# Designing a minibinder against a bacterial GHMP kinase domain

The surface this binder covers belongs to a bacterial GHMP kinase N-terminal domain-containing protein. It combines a helical face, mixing charged and hydrophobic side chains, with neighboring glycine-rich loops. All structures and binding effects here come from computation, not measurement.

Target sequence: MSIDFTCKAFGKCIIAGEHAVLRGVPAVVFPIQSRNLDLSYSRGEQPLELRLVGDHGKELQLLVWGVLEKACELKGIKRTDLKGTLLLESSIPVGAGMGASAALCVALTRWLGYLGYVVEDDYYEFARNLENLFHGESSGVDIAVALSGEGLRFVRNGEKKPLTPAWKPHWYISYSGKRGVTVDAVNKVKDLLLKNPAVGEQIDQQMAEAVSILETALKMDEKTGLPVLAKALTLAGDCFEKWDLNEGEPAKHIAWLKSQGALAVKPTGSGGGGYVLSLWTALPPAEIQSHLIPC

Starting binder sequence: QDDDDDKKEQMRIIFEMAQILEEIFDEIEEKGSIDDEEFDDIEDMLLELFEKYYDLEEDFPDVEDSEEFKTIRKRLRRLLRLFFRFIDL

In silico complex, binder last:
């Protein structure tokens, strides 16, 4: 079977700025080079056959069906008129805050571009429109990262600026052992802001400081930048503790990573569960590498 | 005639499944949480619902023009949005 089209879209990791970004604080988001969605398409006369490869099963299938249905509606495509074999292989865990939906939207947009339905200048806006199925009104930052494969500095209703580090940090993400629920985390922070606005504002200012230090660290020489980066991540992580989004299994996982030699560890994404980001001086110990996904 | 009856029956089944899921999500909202078994059950029901929705479109391609089908589509999208609220995408 010949392959007529292929493309790849990347997952993403939020380095700092979570929650506070909703109130105007910048966020820094990077692609996860080791976690991506690969799309392969072969022309054929048969009705479109969708094949999903890997262990991300039912959730990925629901995402694909939803996004494909939306894409066909937006372009006036009768889904039953599509032909050939579409193979999707994703290493991006669904439900992990890594941008699985954005990667899928980008990959399907590129495929429809190959078929002639979308011109390349429209890829960003079309993929962002597809993502609105899940988010109401997408900011587009996950789409931008998935399309470009570059890190971004993001301000809500503002700039989406490329951020190119002067060096490659040894930073990894790992599962905390507890599923995160974004709505619960967002509501918990909102409740804090309602009950004690002054404390809420102080935590947001601390996250803003962490983001600023982070940006500086990534532009420094590696040797001097590494401890500055560790300070930034520690400061950002402390915001999650102050929001009461770091207890139980996530807190145990963070403590374990620090005991193994991580310089800094913080939740990534909404917190209260899900994944954590850890920073290291070099490759982590071999015995724990199976728990870690390189960023 | 027989095709019309079959199409209506498939739509009726899809409407009933959608209503069941909507009621389940209402109960989850009232109690404020979802456990793993509930999550898996809802996921399985959504997979079956979408399969039936795709079967309807394939069996009756002209259904795409009907207001009833447009209503089904909107409800399915809302159900997906409700489900994915519990997943950090």

The 89-residue binder meets the target mainly through helices 2 and 4 and its C-terminal tail. Each round alters the working design, meaning the best so far, and is compared with it. Target residues are always marked as such; all others are the binder's.

## Round 1

E43, in helix 2, touches target K58 and E59, hydrogen bonding to the latter's backbone despite their like charges. Is E43K likely to strengthen binding?

No, it probably weakens it. K43 forms a salt bridge with target E59 but gives up the backbone bond and target K58, while E58 loses its bridge to target R79. In this setting, the better charge match may not cover those losses. The starting design stays.

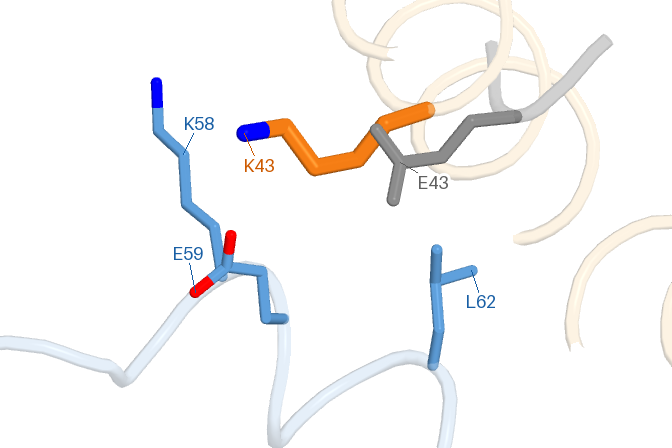
E43K beside target K58, E59 and L62, with the old side chain gray, the new one orange and target residues blue. Throughout, dashed lines are the polar contacts of just the one model drawn; a bond that most other predictions lack is treated as absent in the text.

## Round 2

E51, in helix 2, rests against target W65. Does E51K tend to improve or spoil predicted binding?

It tends to improve it. K51 rests on the same ring, while R73 gains contact with target E73 and L89 with target H135. Lysine can suit an aromatic neighbor better than glutamate does, though the contacts give no clear explanation. E51K enters the working design.

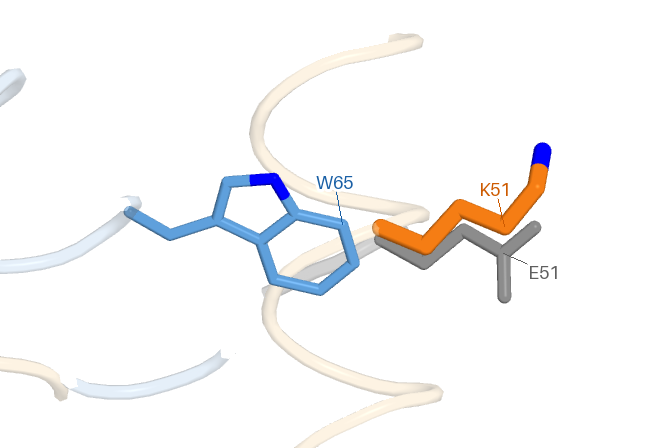
E51K beside target W65.

## Round 3

Y54, in helix 2, lies against target W65 and R79 and hydrogen bonds to their backbones. I87, in the tail, touches target E59 and V94. If we make Y54H and I87R, do we lose predicted affinity?

Yes, it falls. H54 keeps its neighbors but loses the bond to target W65, and R87 retains only target V94. R73's salt bridge to target E73 also disappears. The smaller ring or the charge beside valine could be responsible. Neither is kept.

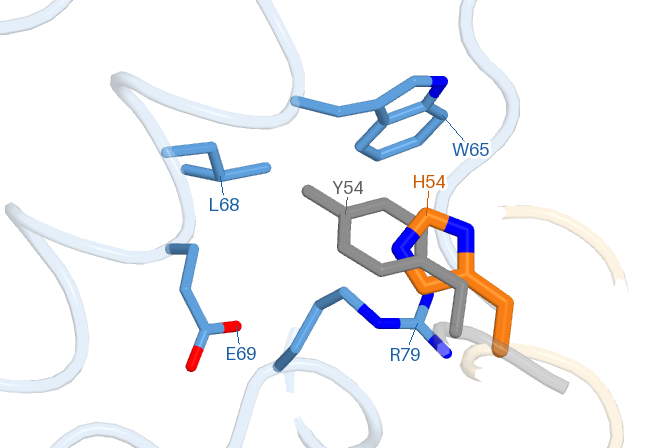
Y54H among target W65, L68, E69 and R79.

## Round 4

R81, in helix 4, hydrogen bonds to the backbone of target L133. The terminal L89 nestles among target L63, S101, F134 and H135, making backbone bonds with target G99 and A100. Should a variant with R81M and L89R bind worse than the working design?

Yes, it is predicted to bind worse. M81 touches target L133 without the bond. R89 finds a salt bridge with target E131 but leaves target L63, S101 and F134. Vacating that largely hydrophobic spot is a plausible cost, though neither substitution is tested alone. Both are dropped.

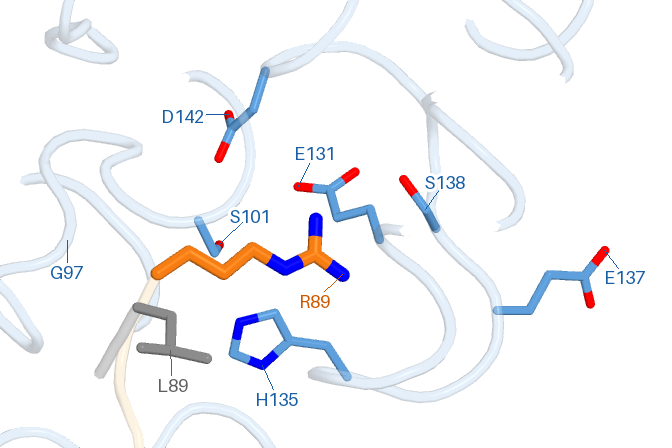
L89R among target G97, S101, E131, H135, E137, S138 and D142.

## Round 5

E43 contacts target K58 and E59, while P61, in helix 3, only grazes target K78. Are E43V and P61S likely to strengthen binding?

No, they probably weaken it. V43 reaches only target K58, S61 makes no lasting contact, and R73 loses target E73. Valine may be too short here, or removing proline may shift helix 3. The working design stands.

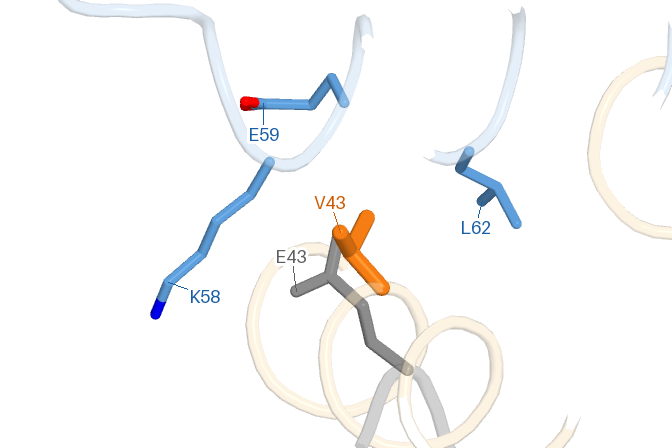
E43V near target K58, E59 and L62.

## Round 6

In helix 2, F39 brushes target E59 and R179, and E57 pairs with target R79 and touches target T80. R73, in helix 4, forms salt bridges with target E69 and E73. Do F39I, E57M and R73A tend to improve or spoil predicted binding?

They spoil it badly. I39 meets target R179 and M57 lies along target R79, but A73 hardly reaches target E69. The salt bridges from positions 57 and 73 vanish, as does E58's to target R79. Losing so much charge pairing probably explains the drop, and none is kept.

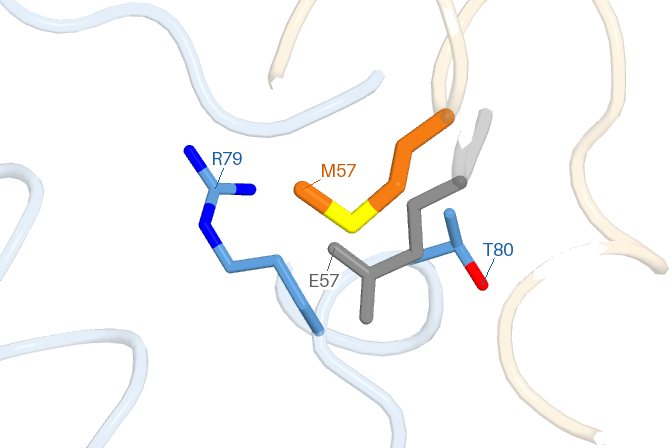
E57M beside target R79 and T80.

## Round 7

L46, in helix 2, touches target L62. In helix 4, F84 sits against target L62, L63 and F134, and R85 against target V183. If we make L46Y, F84N and R85L, do we lose predicted affinity?

Yes, it falls. Y46 still meets target L62, while L85 only skims target V181 and V183. N84 hydrogen bonds to target H135 and the backbone of target F134 but abandons the leucines. A small polar side chain probably covers this greasy patch poorly, although the blame may be shared. All are discarded.

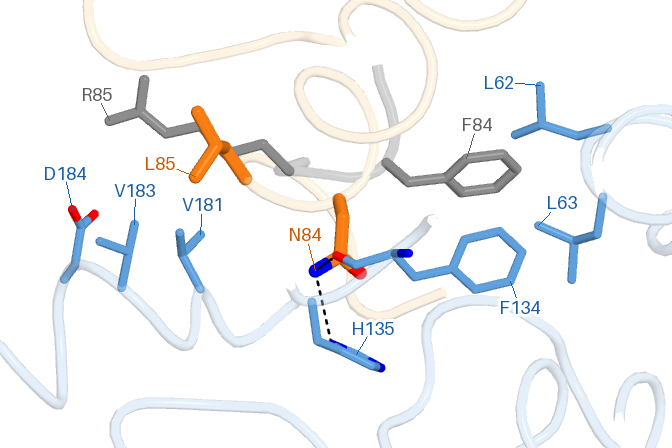
F84N and R85L among target L62, L63, F134, H135, V181, V183 and D184.

## Round 8

L47, in helix 2, fits among target K58, Q61, L62 and W65. P61 grazes target K78, and I87 touches target E59 and V94. Should a variant with L47S, P61E and I87E bind worse than the working design?

Yes, far worse in the prediction. S47 scarcely reaches target L62 and W65, E61 finds no stable partner, and E87 trades its contacts for a salt bridge with target R179. Stripping hydrophobic bulk from positions 47 and 87 is a likely cause. The working design is unchanged.

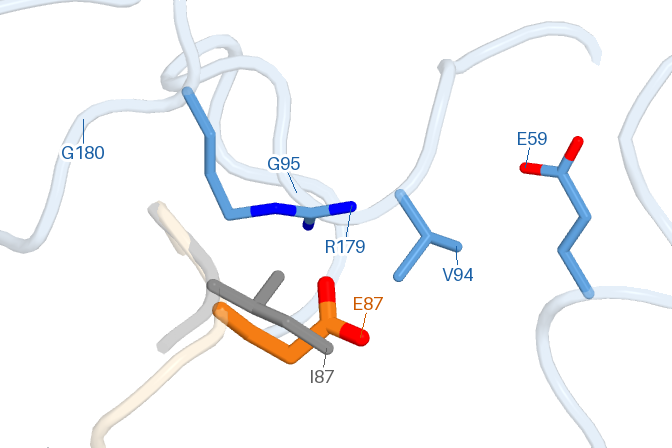
I87E among target E59, V94, G95, R179 and G180.

## Round 9

E58, in helix 2, forms a salt bridge with target R79 and touches target T80. Is E58W likely to strengthen binding?

No, it probably weakens it. W58 lies against target P47 instead, and the contacts of K51 with target W65 and R73 with target E73 lapse. The ring apparently cannot replace an acid beside the arginine, so E58 stays.

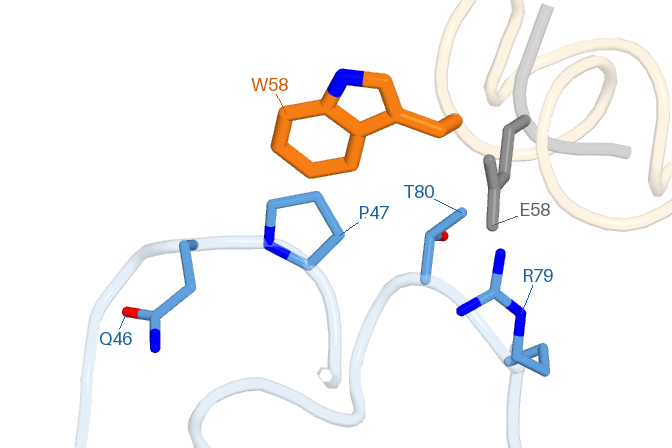
E58W near target Q46, P47, R79 and T80.

## Round 10

D88, in the tail, makes backbone bonds with target A96 and G97 and also hydrogen bonds to target T182 and S270. Does D88N tend to improve or spoil predicted binding?

It tends to spoil it. N88 bonds to target G180 and T182 instead, and neighboring L89 loses its backbone bonds to target G99 and A100. Glycine-rich loops often cradle negative groups, so removing the charge may unseat the tail. D88 stays.

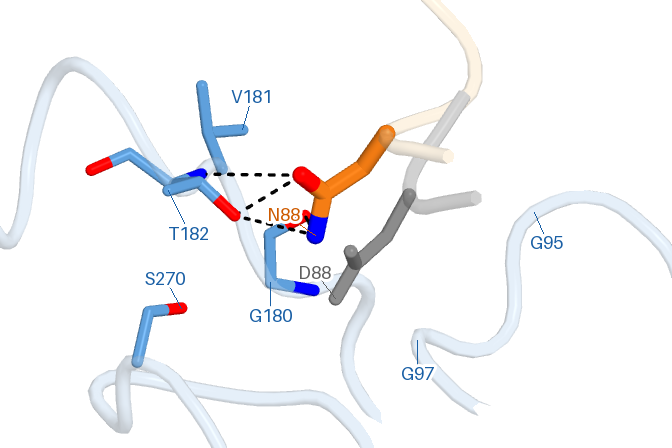
D88N among target G95, G97, G180, V181, T182 and S270.

## Round 11

E43 contacts target K58 and E59, and F83, in helix 4, leans on target L62. If we make E43Y and F83W, do we lose predicted affinity?

Yes, it falls sharply. Y43 moves onto target L62, which W83 now only brushes, and both D44 and L47 lose target K58. The larger rings may crowd each other around the leucine and displace helix 2. Neither is kept.

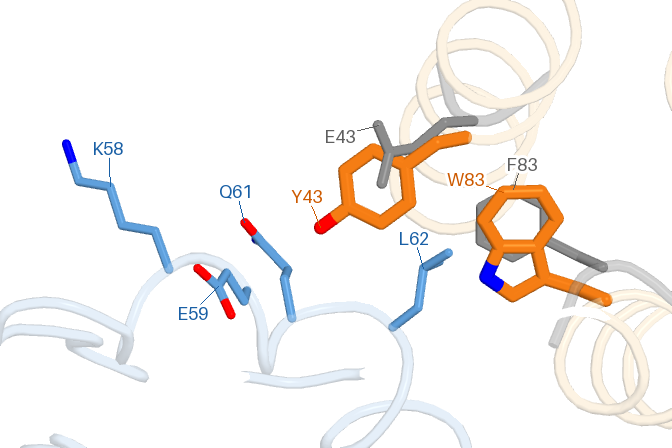
E43Y and F83W near target K58, E59, Q61 and L62.

## Round 12

L47 sits among target K58, Q61, L62 and W65, and R85 touches target V183. Should a variant with L47Y and R85S bind worse than the working design?

No, it is predicted to bind better. Y47 keeps target K58, Q61 and W65, while F50 picks up target L62. S85 still touches target V183, though R81 loses its bond to target L133. Tyrosine's broad ring may cover the helix better, but the credit belongs to the pair. Both join the working design.

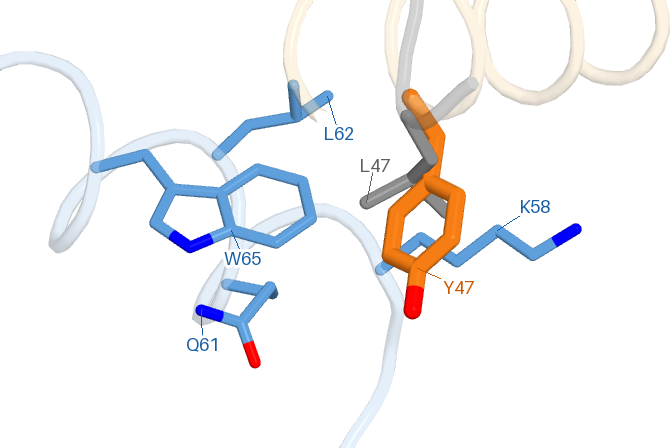
L47Y among target K58, Q61, L62 and W65.

## Round 13

D3, in helix 1, has no lasting target contact, while Y54 touches and hydrogen bonds to target W65 and R79. Are D3Y and Y54L likely to strengthen binding?

No, they probably weaken it. Y3 also stays clear of the target. L54 keeps target W65 but loses target R79 and the hydrogen bonds. Losing hold of the arginine may matter here, though an indirect effect of D3Y cannot be excluded. Both are dropped.

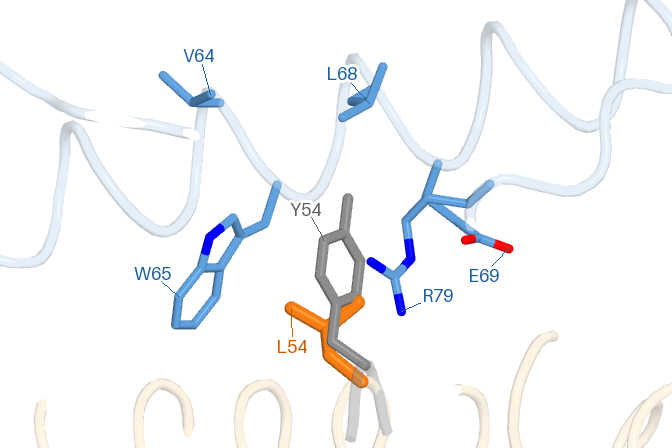
Y54L among target V64, W65, L68, E69 and R79.

## Round 14

E43 touches target K58 and the like-charged target E59. F50, in helix 2, covers target L62, W65 and G66. R77, in helix 4, pairs with target E69 and E73 and touches target K70 and L133. Do E43K, F50W and R77Y tend to improve or spoil predicted binding?

They tend to improve it. K43 forms a salt bridge with target E59 and, unlike in round 1, keeps target K58. W50 extends its coverage to target E69. Y77 lies against target E69, K70 and L133, hydrogen bonding to target E73 and the backbone of target K70.

Broader packing and less charge repulsion may both help. Since E43K alone fared worse earlier, it may depend on its neighbors or simply be carried by them. All three join the working design.

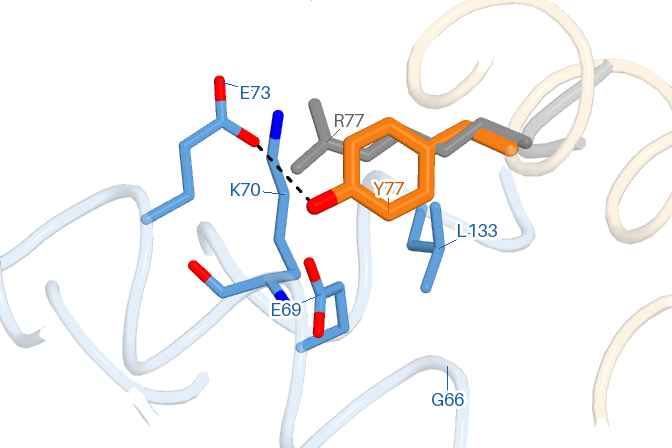
R77Y among target G66, E69, K70, E73 and L133.

## Round 15

Y54 still touches target W65 and R79 and bonds to their backbones. If we make Y54L alone, do we lose predicted affinity?

No, it stays about the same. L54 loses the bond to target W65 but, unlike in round 13, keeps its contact and backbone bond with target R79. Tyrosine's hydroxyl thus seems dispensable in this setting. With no gain, Y54 stays.

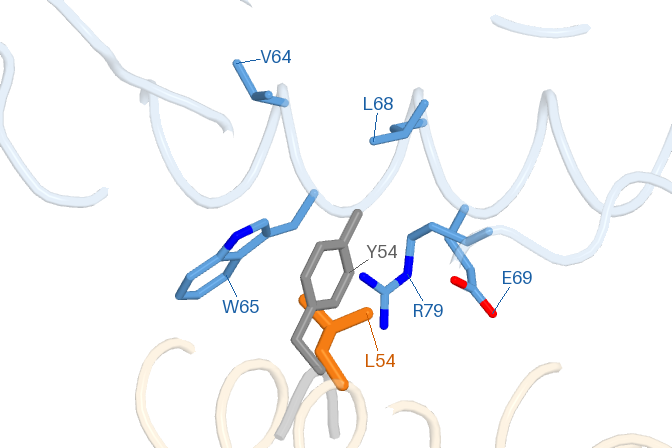
Y54L beside target V64, W65, L68, E69 and R79.

## What this target wants

The best design comes from round 14 and carries E43K, L47Y, F50W, E51K, R77Y and R85S. It is predicted to bind far better than the start, with a confidently modelled interface.

Final binder sequence: QDDDDDKKEQMRIIFEMAQILEEIFDEIEEKGSIDDEEFDDIKDMLYELWKKYYDLEEDFPDVEDSEEFKTIRKRLYRLLRLFFSFIDL

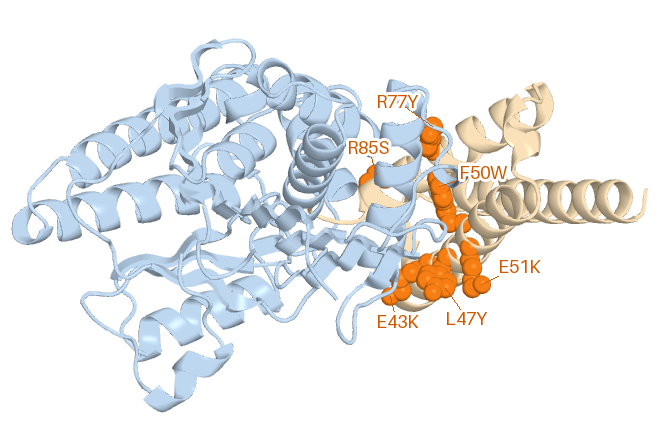
The final complex, with the target pale blue, the binder pale orange and side chains that differ from the start as orange spheres.

The predictions favor broad hydrophobic cover over target L62, L63, W65 and F134: aromatics at 47, 50, 83 and 84, with leucines at 46 and 80. Position 54 accepts tyrosine or, in the final setting, leucine, and tyrosine fits at 77. Most of this evidence comes from grouped substitutions.

Around that core, they favor acids at 44 facing target K58 and at 57 and 58 facing target R79, arginine at 73 facing target E69 and E73, and lysine at 51 beside target W65. Lysine at 43 is supported only in combination. In the tail, they favor aspartate at 88 in the glycine-rich loops, flanked by hydrophobic I87 and L89.

The predictions argue against neutralizing D88 or E58, placing small polar residues at 47 or 84, charging 87 or 89, and adding larger rings at 43 and 83 together. A new salt bridge is not enough to expect tighter binding when it costs existing packing.